Mutations in an antibody Fv modelled against HypA

The target was the hydrogenase maturation nickel metallochaperone HypA from the Parcubacteria group.

Target sequence: MHDLHAADLILKLVLSKANENKLLAVKKIVLELGSVIEHGAAINPDNLAFNIKLLARSTPARNAEIVIKPAAGNSWKLAEIEGD

Starting heavy (HC) and light (LC) chains, each numbered sequentially: VH: DVQLQESGPSLVKPSQTLSLTCSVTGDSKSSGAWSWIRKFPGNRLEYMGFVVYNGNAYYNPSLKSRISITRDTSKNQYYLDLNSVTTEDTATYYCANDYLEYWGQGTLVTVSA VL: DIVLTQSPATLSVTPGNSVSLSCRASQSIDNVLHWYQQKSHESPRLLIKYATQSVSGIPSRFSGSGSGTDFTLSINSVETEDFGMYFCQQDYKMPLTFGGGTKLEIK

In silico complex, binder last:
Amino acid sequence: MHDLHAADLILKLVLSKANENKLLAVKKIVLELGSVIEHGAAINPDNLAFNIKLLARSTPARNAEIVIKPAAGNSWKLAEIEGD
Amino acid sequence: DVQLQESGPSLVKPSQTLSLTCSVTGDSKSSGAWSWIRKFPGNRLEYMGFVVYNGNAYYNPSLKSRISITRDTSKNQYYLDLNSVTTEDTATYYCANDYLEYWGQGTLVTVSA
Amino acid sequence: DIVLTQSPATLSVTPGNSVSLSCRASQSIDNVLHWYQQKSHESPRLLIKYATQSVSGIPSRFSGSGSGTDFTLSINSVETEDFGMYFCQQDYKMPLTFGGGTKLEIK
């Protein structure tokens, strides 16, 4: 559970971008994930995806596929959202 | 620092719902979720689930049809409901923060006719 | 679920001696393994996080090692207040799971 804060920030950005692009549903989220440290450990991609899905249940992103690609550096980036 | 305290009945009859409250005081800003854990006789610990700040919850699949974890942010309280209890649900129940760094003192709940 | 197997189940020791407690995971959990102490009538107390990292307020005689599937908690020069139960816990994959515990008791 050590990446819940990152998951919250990511989802908020996804929903903001979805609203800006007038998406009624988000179907795909593509993230690039570097070595982001949260609560003393690097964020695990599978655990990050789990927490994003949990937080998204009551949002337009509730059924989104989450794709996490490894990246260099020590940050995450929202690479793409898809929806309709 | 965060302080947690469990409260609720110490005795529940089989088939009833076990309902517990976790009251949180102190600086809880660093925690985004709150967990329930129980310890059975014989020292076996079981993670039950958590609720996040927005009200969404995760439940251990072993309990998912019987368990509900909810919150009241205005009271800084977190609730466990476990339905249809049996004597096998007799345990000490703990609440904890999302990283299981801070635990309540635990409350023993006995399920007996 | 990820099974954590702790050994020995009971460890008798004279104060002043050093001990090692084992925790083995049914699959690799990288370093996402924590150690807890629980004394009688108390709640669990976090001792070591992420296999090897110290926790503020925990005596330096407690240390952790290992990664993957094999983990060890070491207590140098056991003190009388150290007697009680010790649990490992994994935070790698839901549901979170605990080991069956090792009881540390006075010889």
């Amino acid at each position: 559970m050590h990446d819940l804060h990152a998951a919250d920030l990511i989802l908020k950005l996804v929903l903001s971008k979805a609203n800006e692009n007038k998406l009624l549903a988000v179907k795909k989220i593509v993230l690039e994930l570097g070595s982001v440290i949260e609560h003393g450990a690097a964020i695990n991609p599978d655990n990050l995806a789990f927490n994003i899905k949990l937080l998204a249940r009551s949002t337009p992103a509730r059924n989104a596929e989450i794709v996490i690609k490894p990246a260099a550096g020590n940050s995450w980036k929202l690479a793409e959202i898809e929806g309709d | 620092d965060v302080q947690l305290q469990e409260s609720g009945p110490s005795l529940v009859k089989p088939s009833q719902t076990l309902s517990l409250t976790c009251s949180v005081t102190g600086d809880s800003k660093s925690s985004g979720a709150w967990s329930w854990i129980r310890k059975f006789p014989g020292n076996r610990l079981e993670y039950m689930g958590f609720v996040v700040y927005n009200g969404n919850a995760y439940y251990n699949p072993s309990l998912k049809s019987r368990i509900s974890i909810t919150r009241d942010t205005s009271k800084n309280q977190y609730y466990l409901d476990l339905n249809s209890v049996t004597t096998e649900d007799t345990a000490t129940y703990y609440c904890a923060n999302d990283y299981l760094e801070y635990w309540g003192q635990g409350t023993l709940v006995t399920v007996s006719a | 679920d990820i099974v954590l197997t702790q050994s020995p189940a009971t460890l008798s020791v004279t104060p002043g001696n050093s001990v090692s407690l084992s925790c083995r995971a049914s699959q690799s959990i990288d370093n996402v393994l924590h150690w807890y102490q629980q004394k009688s009538h108390e709640s669990p107390r976090l001792l070591i996080k992420y296999a090897t990292q110290s926790v503020s307020g925990i005596p330096s005689r407690f240390s952790g090692s290992g990664s993957g599937t094999d983990f060890t908690l070491s207590i140098n020069s056991v003190e009388t207040e150290d007697f009680g139960m010790y649990f490992c816990q994994q935070d790698y994959k839901m549901p979170l799971t605990f080991g069956g515990g090792t009881k540390l008791e006075i010889k």

All structures and effects on binding were computed, and none was measured.

In the first round, HC S30T was predicted to be neutral. Neither serine nor threonine at this CDR-H1 position held a steady contact with the target, so the starting design remained the baseline.

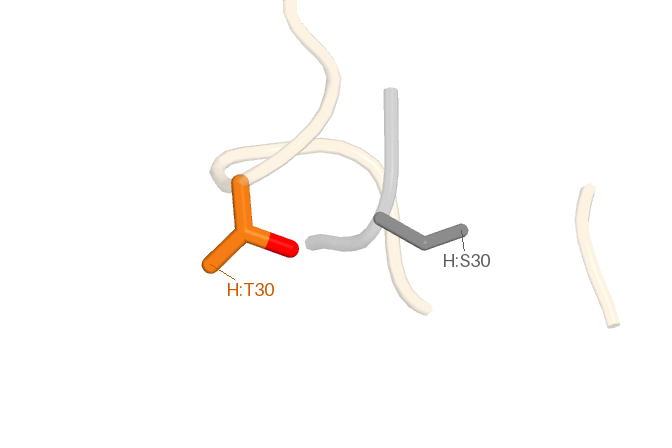
HC S30T, with the old binder laid onto the new pose, in the colours used for all close-ups (old side chain gray, new orange, target blue), though no target residue is close enough to be drawn. In every panel, a dashed line is a polar contact in that particular model; some don't hold up in repeat predictions, and the text doesn't count them.

HC Y99F with LC Y50Q scored far below the baseline. In CDR-H3, HC Tyr99 had packed against target Met1, His2 and His39, while LC Tyr50 in CDR-L2 had hydrogen-bonded to the target's His39 backbone and rested on Gly40 and Ala41. The mutant could not be placed reliably on the target, so the cost of each mutation remained unknown.

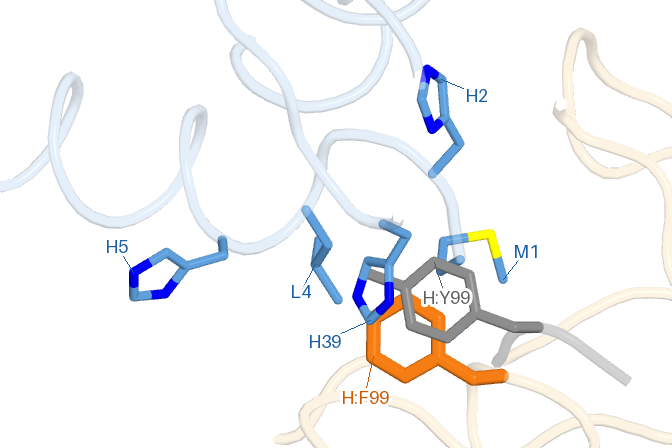
HC Y99F with target Met1, His2, Leu4, His5 and His39.

HC G32L greatly improved predicted binding. The CDR-H1 glycine had only grazed target Leu4, whereas leucine packed against Leu4, His5 and Asp8 on the N-terminal helix. Target His5 also gained a hydrogen bond from HC Asp98 and packing from HC Tyr99, although some packing on Met1, Leu54 and Leu55 was lost. The leucine probably filled space that glycine had left empty, and this design became the baseline.

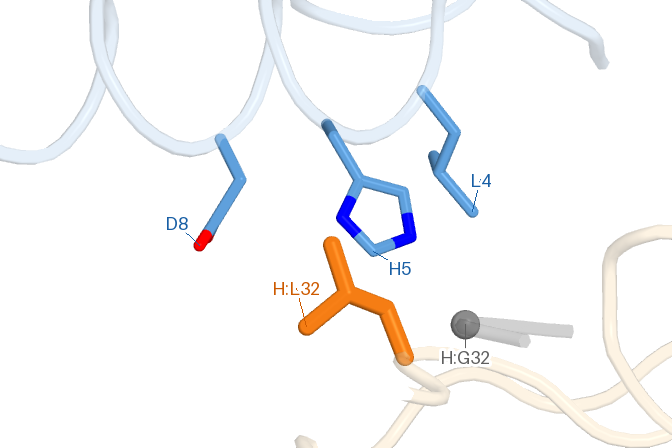
HC G32L with target Leu4, His5 and Asp8.

The combination of HC Y53I, D98S and Y99V was predicted to be strongly deleterious. HC Tyr53 in CDR-H2 had packed on and hydrogen-bonded to target Asp8, but isoleucine made no lasting contact. HC Ser98 and Val99 merely brushed target Met1, giving up the interactions with His5 and His39. The smaller side chains apparently could not reach these polar partners.

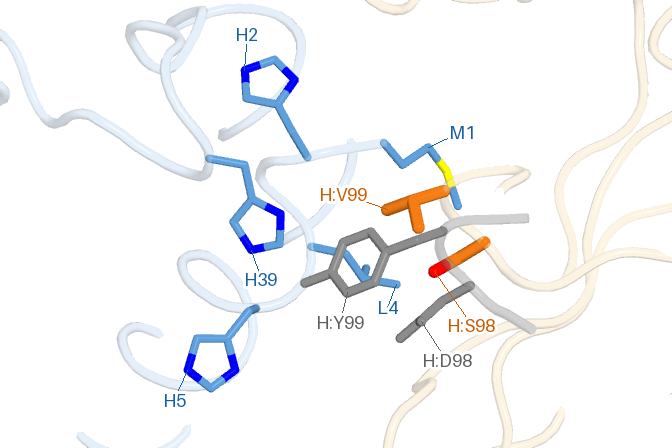
HC Y99V and D98S with target Met1, His2, Leu4, His5 and His39.

HC Y58D, LC V32T and LC D91K together also ranked far lower. HC Asp58 kept the tyrosine's contact with target Phe50 and added a salt bridge to Arg57. However, LC Thr32 largely lost the valine's packing on target His2, and LC Lys91 in CDR-L3 retained Met1 but none of the aspartate's interactions with His2. The loosened hold on the N-terminus may have outweighed the new salt bridge.

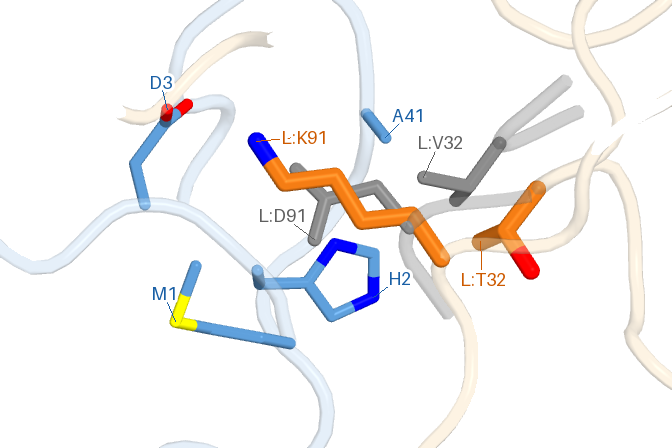
LC D91K and V32T with target Met1, His2, Asp3 and Ala41.

Predicted binding was reduced by HC Y99A with LC D91S. Alanine lost the tyrosine's contacts with target His5 and His39, and serine only skimmed Met1, His2 and Asn47, without the aspartate's hydrogen bonds to the N-terminal backbone. Either truncation could have been responsible.

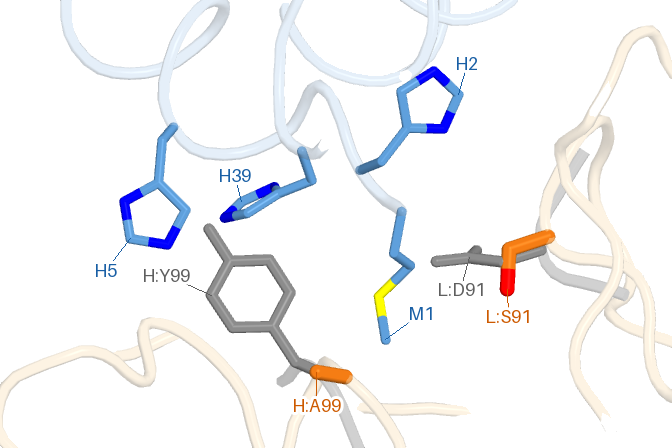
LC D91S and HC Y99A with target Met1, His2, His5 and His39.

LC D30E left predicted binding unchanged. The CDR-L1 aspartate had no stable partner, and the longer glutamate reached just to the edge of target Ala42. The baseline was kept.

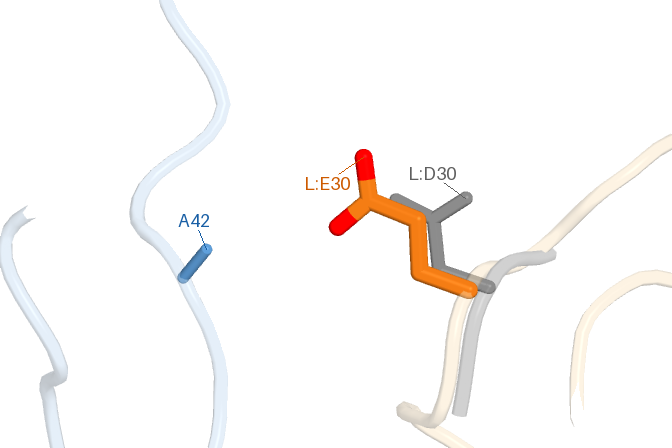
LC D30E with target Ala42.

The next round combined HC L32K, HC Y99Q and LC Y50V, and was computed to be unfavorable. HC Lys32 formed a salt bridge with target Asp8, but lost the leucine's packing on Leu4 and lay near the like charge of Lys12. HC Gln99 kept only packing on target His39, and LC Val50 only on Gly40. Again a new salt bridge came with lost packing and hydrogen bonds, and seemingly did not repay them.

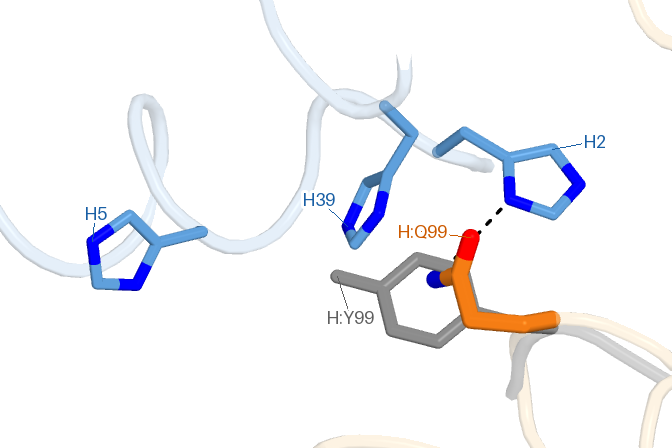
HC Y99Q with target His2, His5 and His39.

On its own, HC Y53R scored below the baseline. Arginine might have paired with target Asp8, but it settled on no partner, and the tyrosine's hydrogen bond and packing there were lost. As with the earlier isoleucine, this suggested that Asp8 was best met by a rigid ring carrying a hydroxyl.

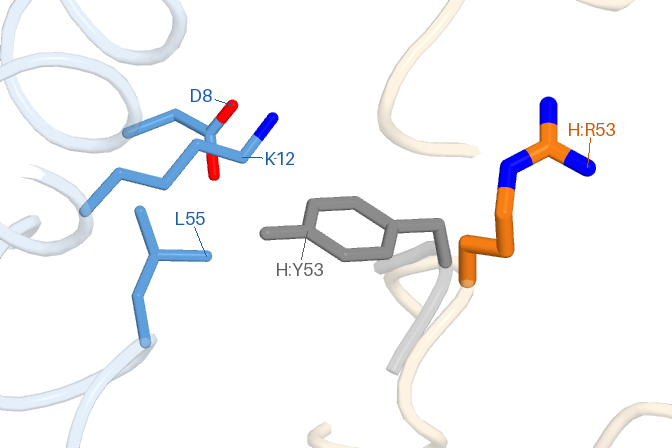
HC Y53R with target Asp8, Lys12 and Leu55.

LC V32D with LC Q53E was predicted to be deleterious. LC Asp32 exchanged the valine's packing on target His2 for a hydrogen bond, while neighbouring LC Asp91 lost contacts with that histidine. LC Glu53, like the glutamine, stayed at the fringe of the target loop around Gly40. Placing more negative charge beside LC Asp91 may have been costly, though neither mutation was isolated.

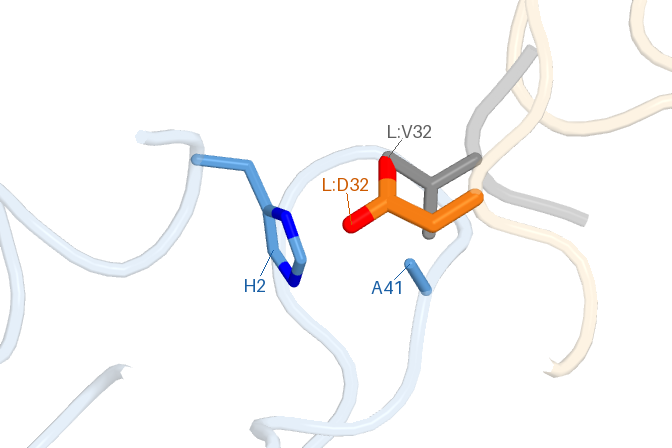
LC V32D with target His2 and Ala41.

LC Q53N was computed to be neutral. The glutamine had been only marginally in touch with target Gly40, so little was lost when the shorter asparagine withdrew. The baseline still differed from the start by HC G32L alone.

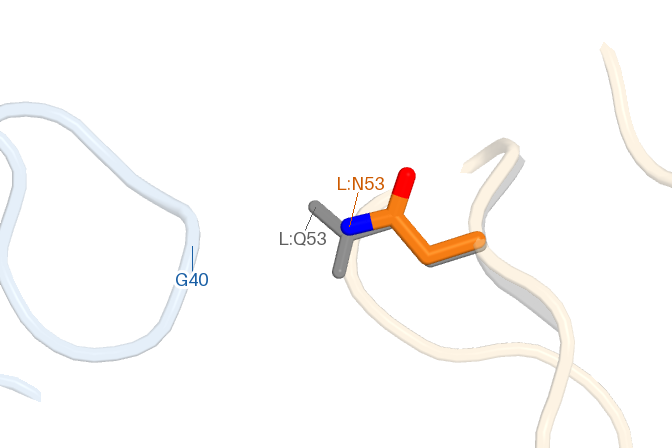
LC Q53N with target Gly40.

HC N54R with LC Y92W was predicted to be beneficial. HC Arg54 packed on target Leu55 in place of the asparagine's hydrogen bond to its backbone. In CDR-L3, LC Tyr92 had hydrogen-bonded to target Asn44, whereas tryptophan lay across Ala42, Ile43 and Asn44 and bonded to Asn44 through its own backbone. Both mutations added packing, a plausible source of the gain, and both were carried into the new baseline.

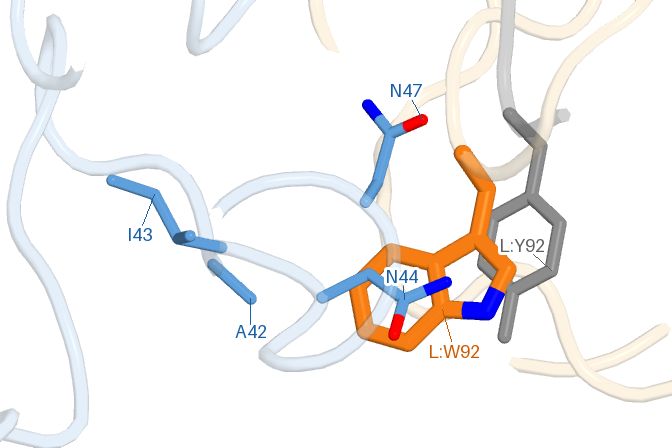
LC Y92W with target Ala42, Ile43, Asn44 and Asn47.

Repeated on this background, LC D30E again made no appreciable difference to predicted binding. The aspartate now packed on target Ala42 and the glutamate did not, suggesting that this contact mattered little. The mutation was not retained.

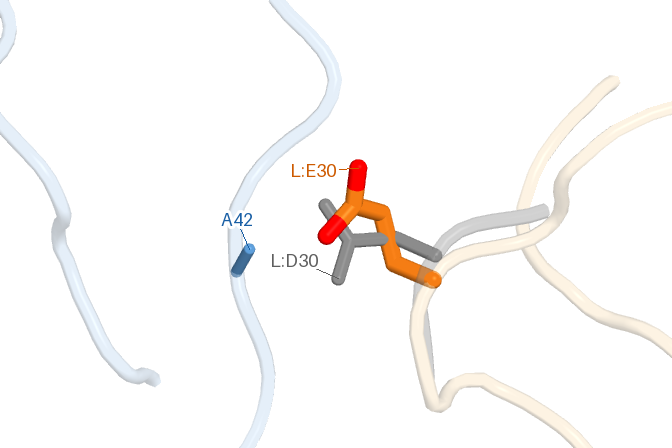
LC D30E with target Ala42.

HC R54V, HC E101D and LC D30E together ranked higher. HC Val54 packed on target Leu55 as arginine had, LC Glu30 kept the contact with Ala42, and HC residue 101 had no steady target contact in either form. Elsewhere, HC Val52 gained packing on target Leu54, and HC Asp98 and Tyr99 engaged Met1, while a few LC contacts lapsed. A compact hydrophobic valine may suit the leucine patch, but the contacts did not identify the cause. All three mutations entered the baseline.

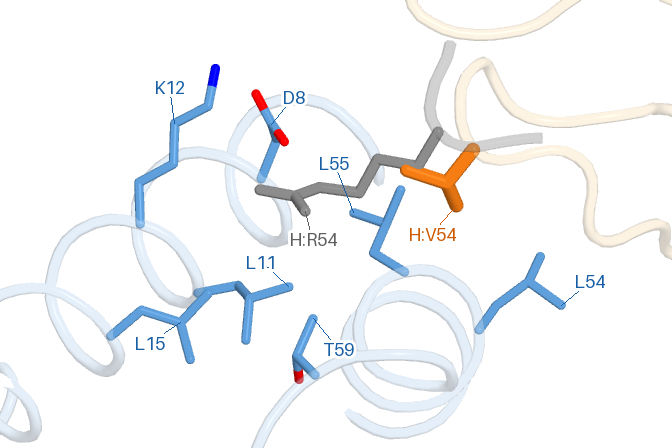
HC R54V with target Asp8, Leu11, Lys12, Leu15, Leu54, Leu55 and Thr59.

Predicted binding was sharply reduced by HC A33M, LC Q53E and LC W92Y. HC Met33 packed on target Met1 and Leu4, which alanine had scarcely reached, but HC Phe50 and Tyr99 lost Met1, possibly through crowding. LC Glu53 lacked the glutamine's hydrogen bond to the target His39 backbone. LC Tyr92 preserved backbone hydrogen bonds to target Asn44 and Asn47 but no longer covered Ala42 and Ile43.

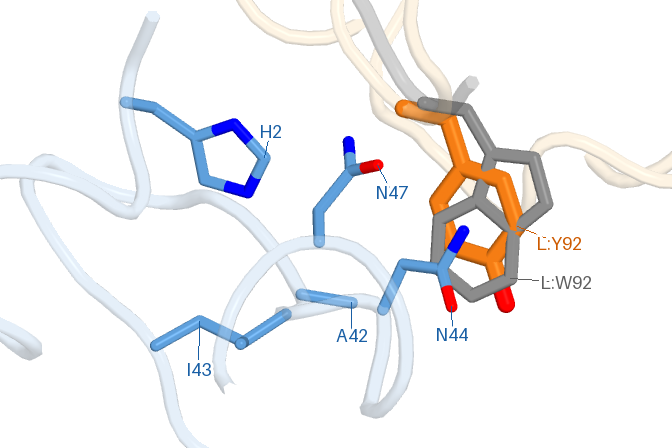
LC W92Y with target His2, Ala42, Ile43, Asn44 and Asn47.

HC F50Y with LC D91M scored about level with the baseline. HC Tyr50 kept the packing on target Met1 and Leu54 and added a hydrogen bond to Asn51. LC Met91 packed on target Met1, while the backbone hydrogen bond from this position to Asn47 disappeared. Gains and losses may have cancelled, and neither mutation was kept.

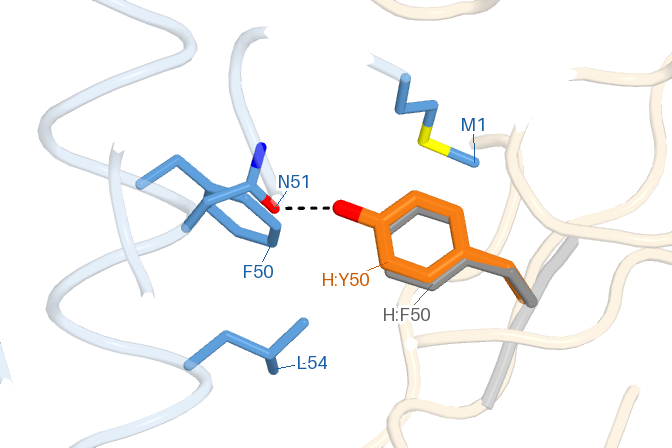
HC F50Y with target Met1, Phe50, Asn51 and Leu54.

The best design overall carried HC G32L, N54V and E101D with LC D30E and Y92W. It ranked far above the start in predicted binding, and its interface was modelled with confidence.

Its sequence was: VH: DVQLQESGPSLVKPSQTLSLTCSVTGDSKSSLAWSWIRKFPGNRLEYMGFVVYVGNAYYNPSLKSRISITRDTSKNQYYLDLNSVTTEDTATYYCANDYLDYWGQGTLVTVSA VL: DIVLTQSPATLSVTPGNSVSLSCRASQSIENVLHWYQQKSHESPRLLIKYATQSVSGIPSRFSGSGSGTDFTLSINSVETEDFGMYFCQQDWKMPLTFGGGTKLEIK

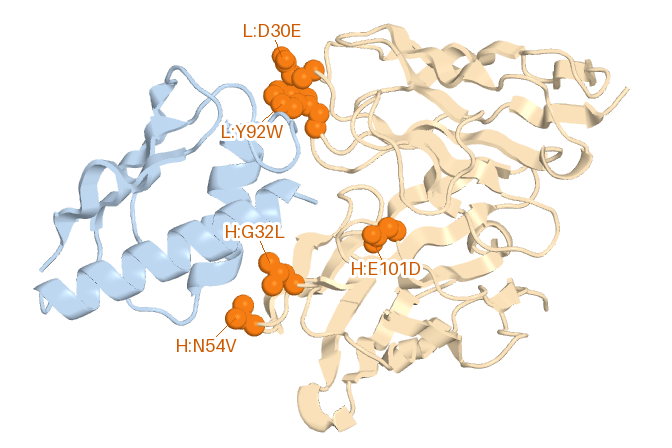
The final complex, with the target pale blue, the binder pale orange and the side chains that differ from the start as orange spheres.

Taken together, the predictions favored close packing on the target's N-terminal helix, supported by hydrogen bonds. The clearest preference was for a hydrophobic side chain, leucine, at HC 32 against target Leu4, His5 and Asp8, with HC Tyr53 also meeting Asp8. HC Asp98 and Tyr99, with LC Val32 and Tyr50, surrounded target Met1, His2 and His5. Every design that replaced one of these four ranked lower, although always with other mutations present.

On the helix bearing target Phe50, Leu54 and Leu55, the favored design placed aromatic and aliphatic residues at HC 50, 52, 54 and 58, with HC Asn56 bonding to the backbone. Along the target loop from His39 to Asn44, it offered a large ring at LC 92 and neutral amides at LC 31 and 53. HC 30 and LC 30 tolerated conservative changes, and LC 91 accepted methionine alongside HC F50Y. The predictions disfavored combinations that shrank the contact tyrosines, added bulk at HC 33 or put an acid at LC 53, as well as those that gave up established packing while introducing a charge, even where a salt bridge formed.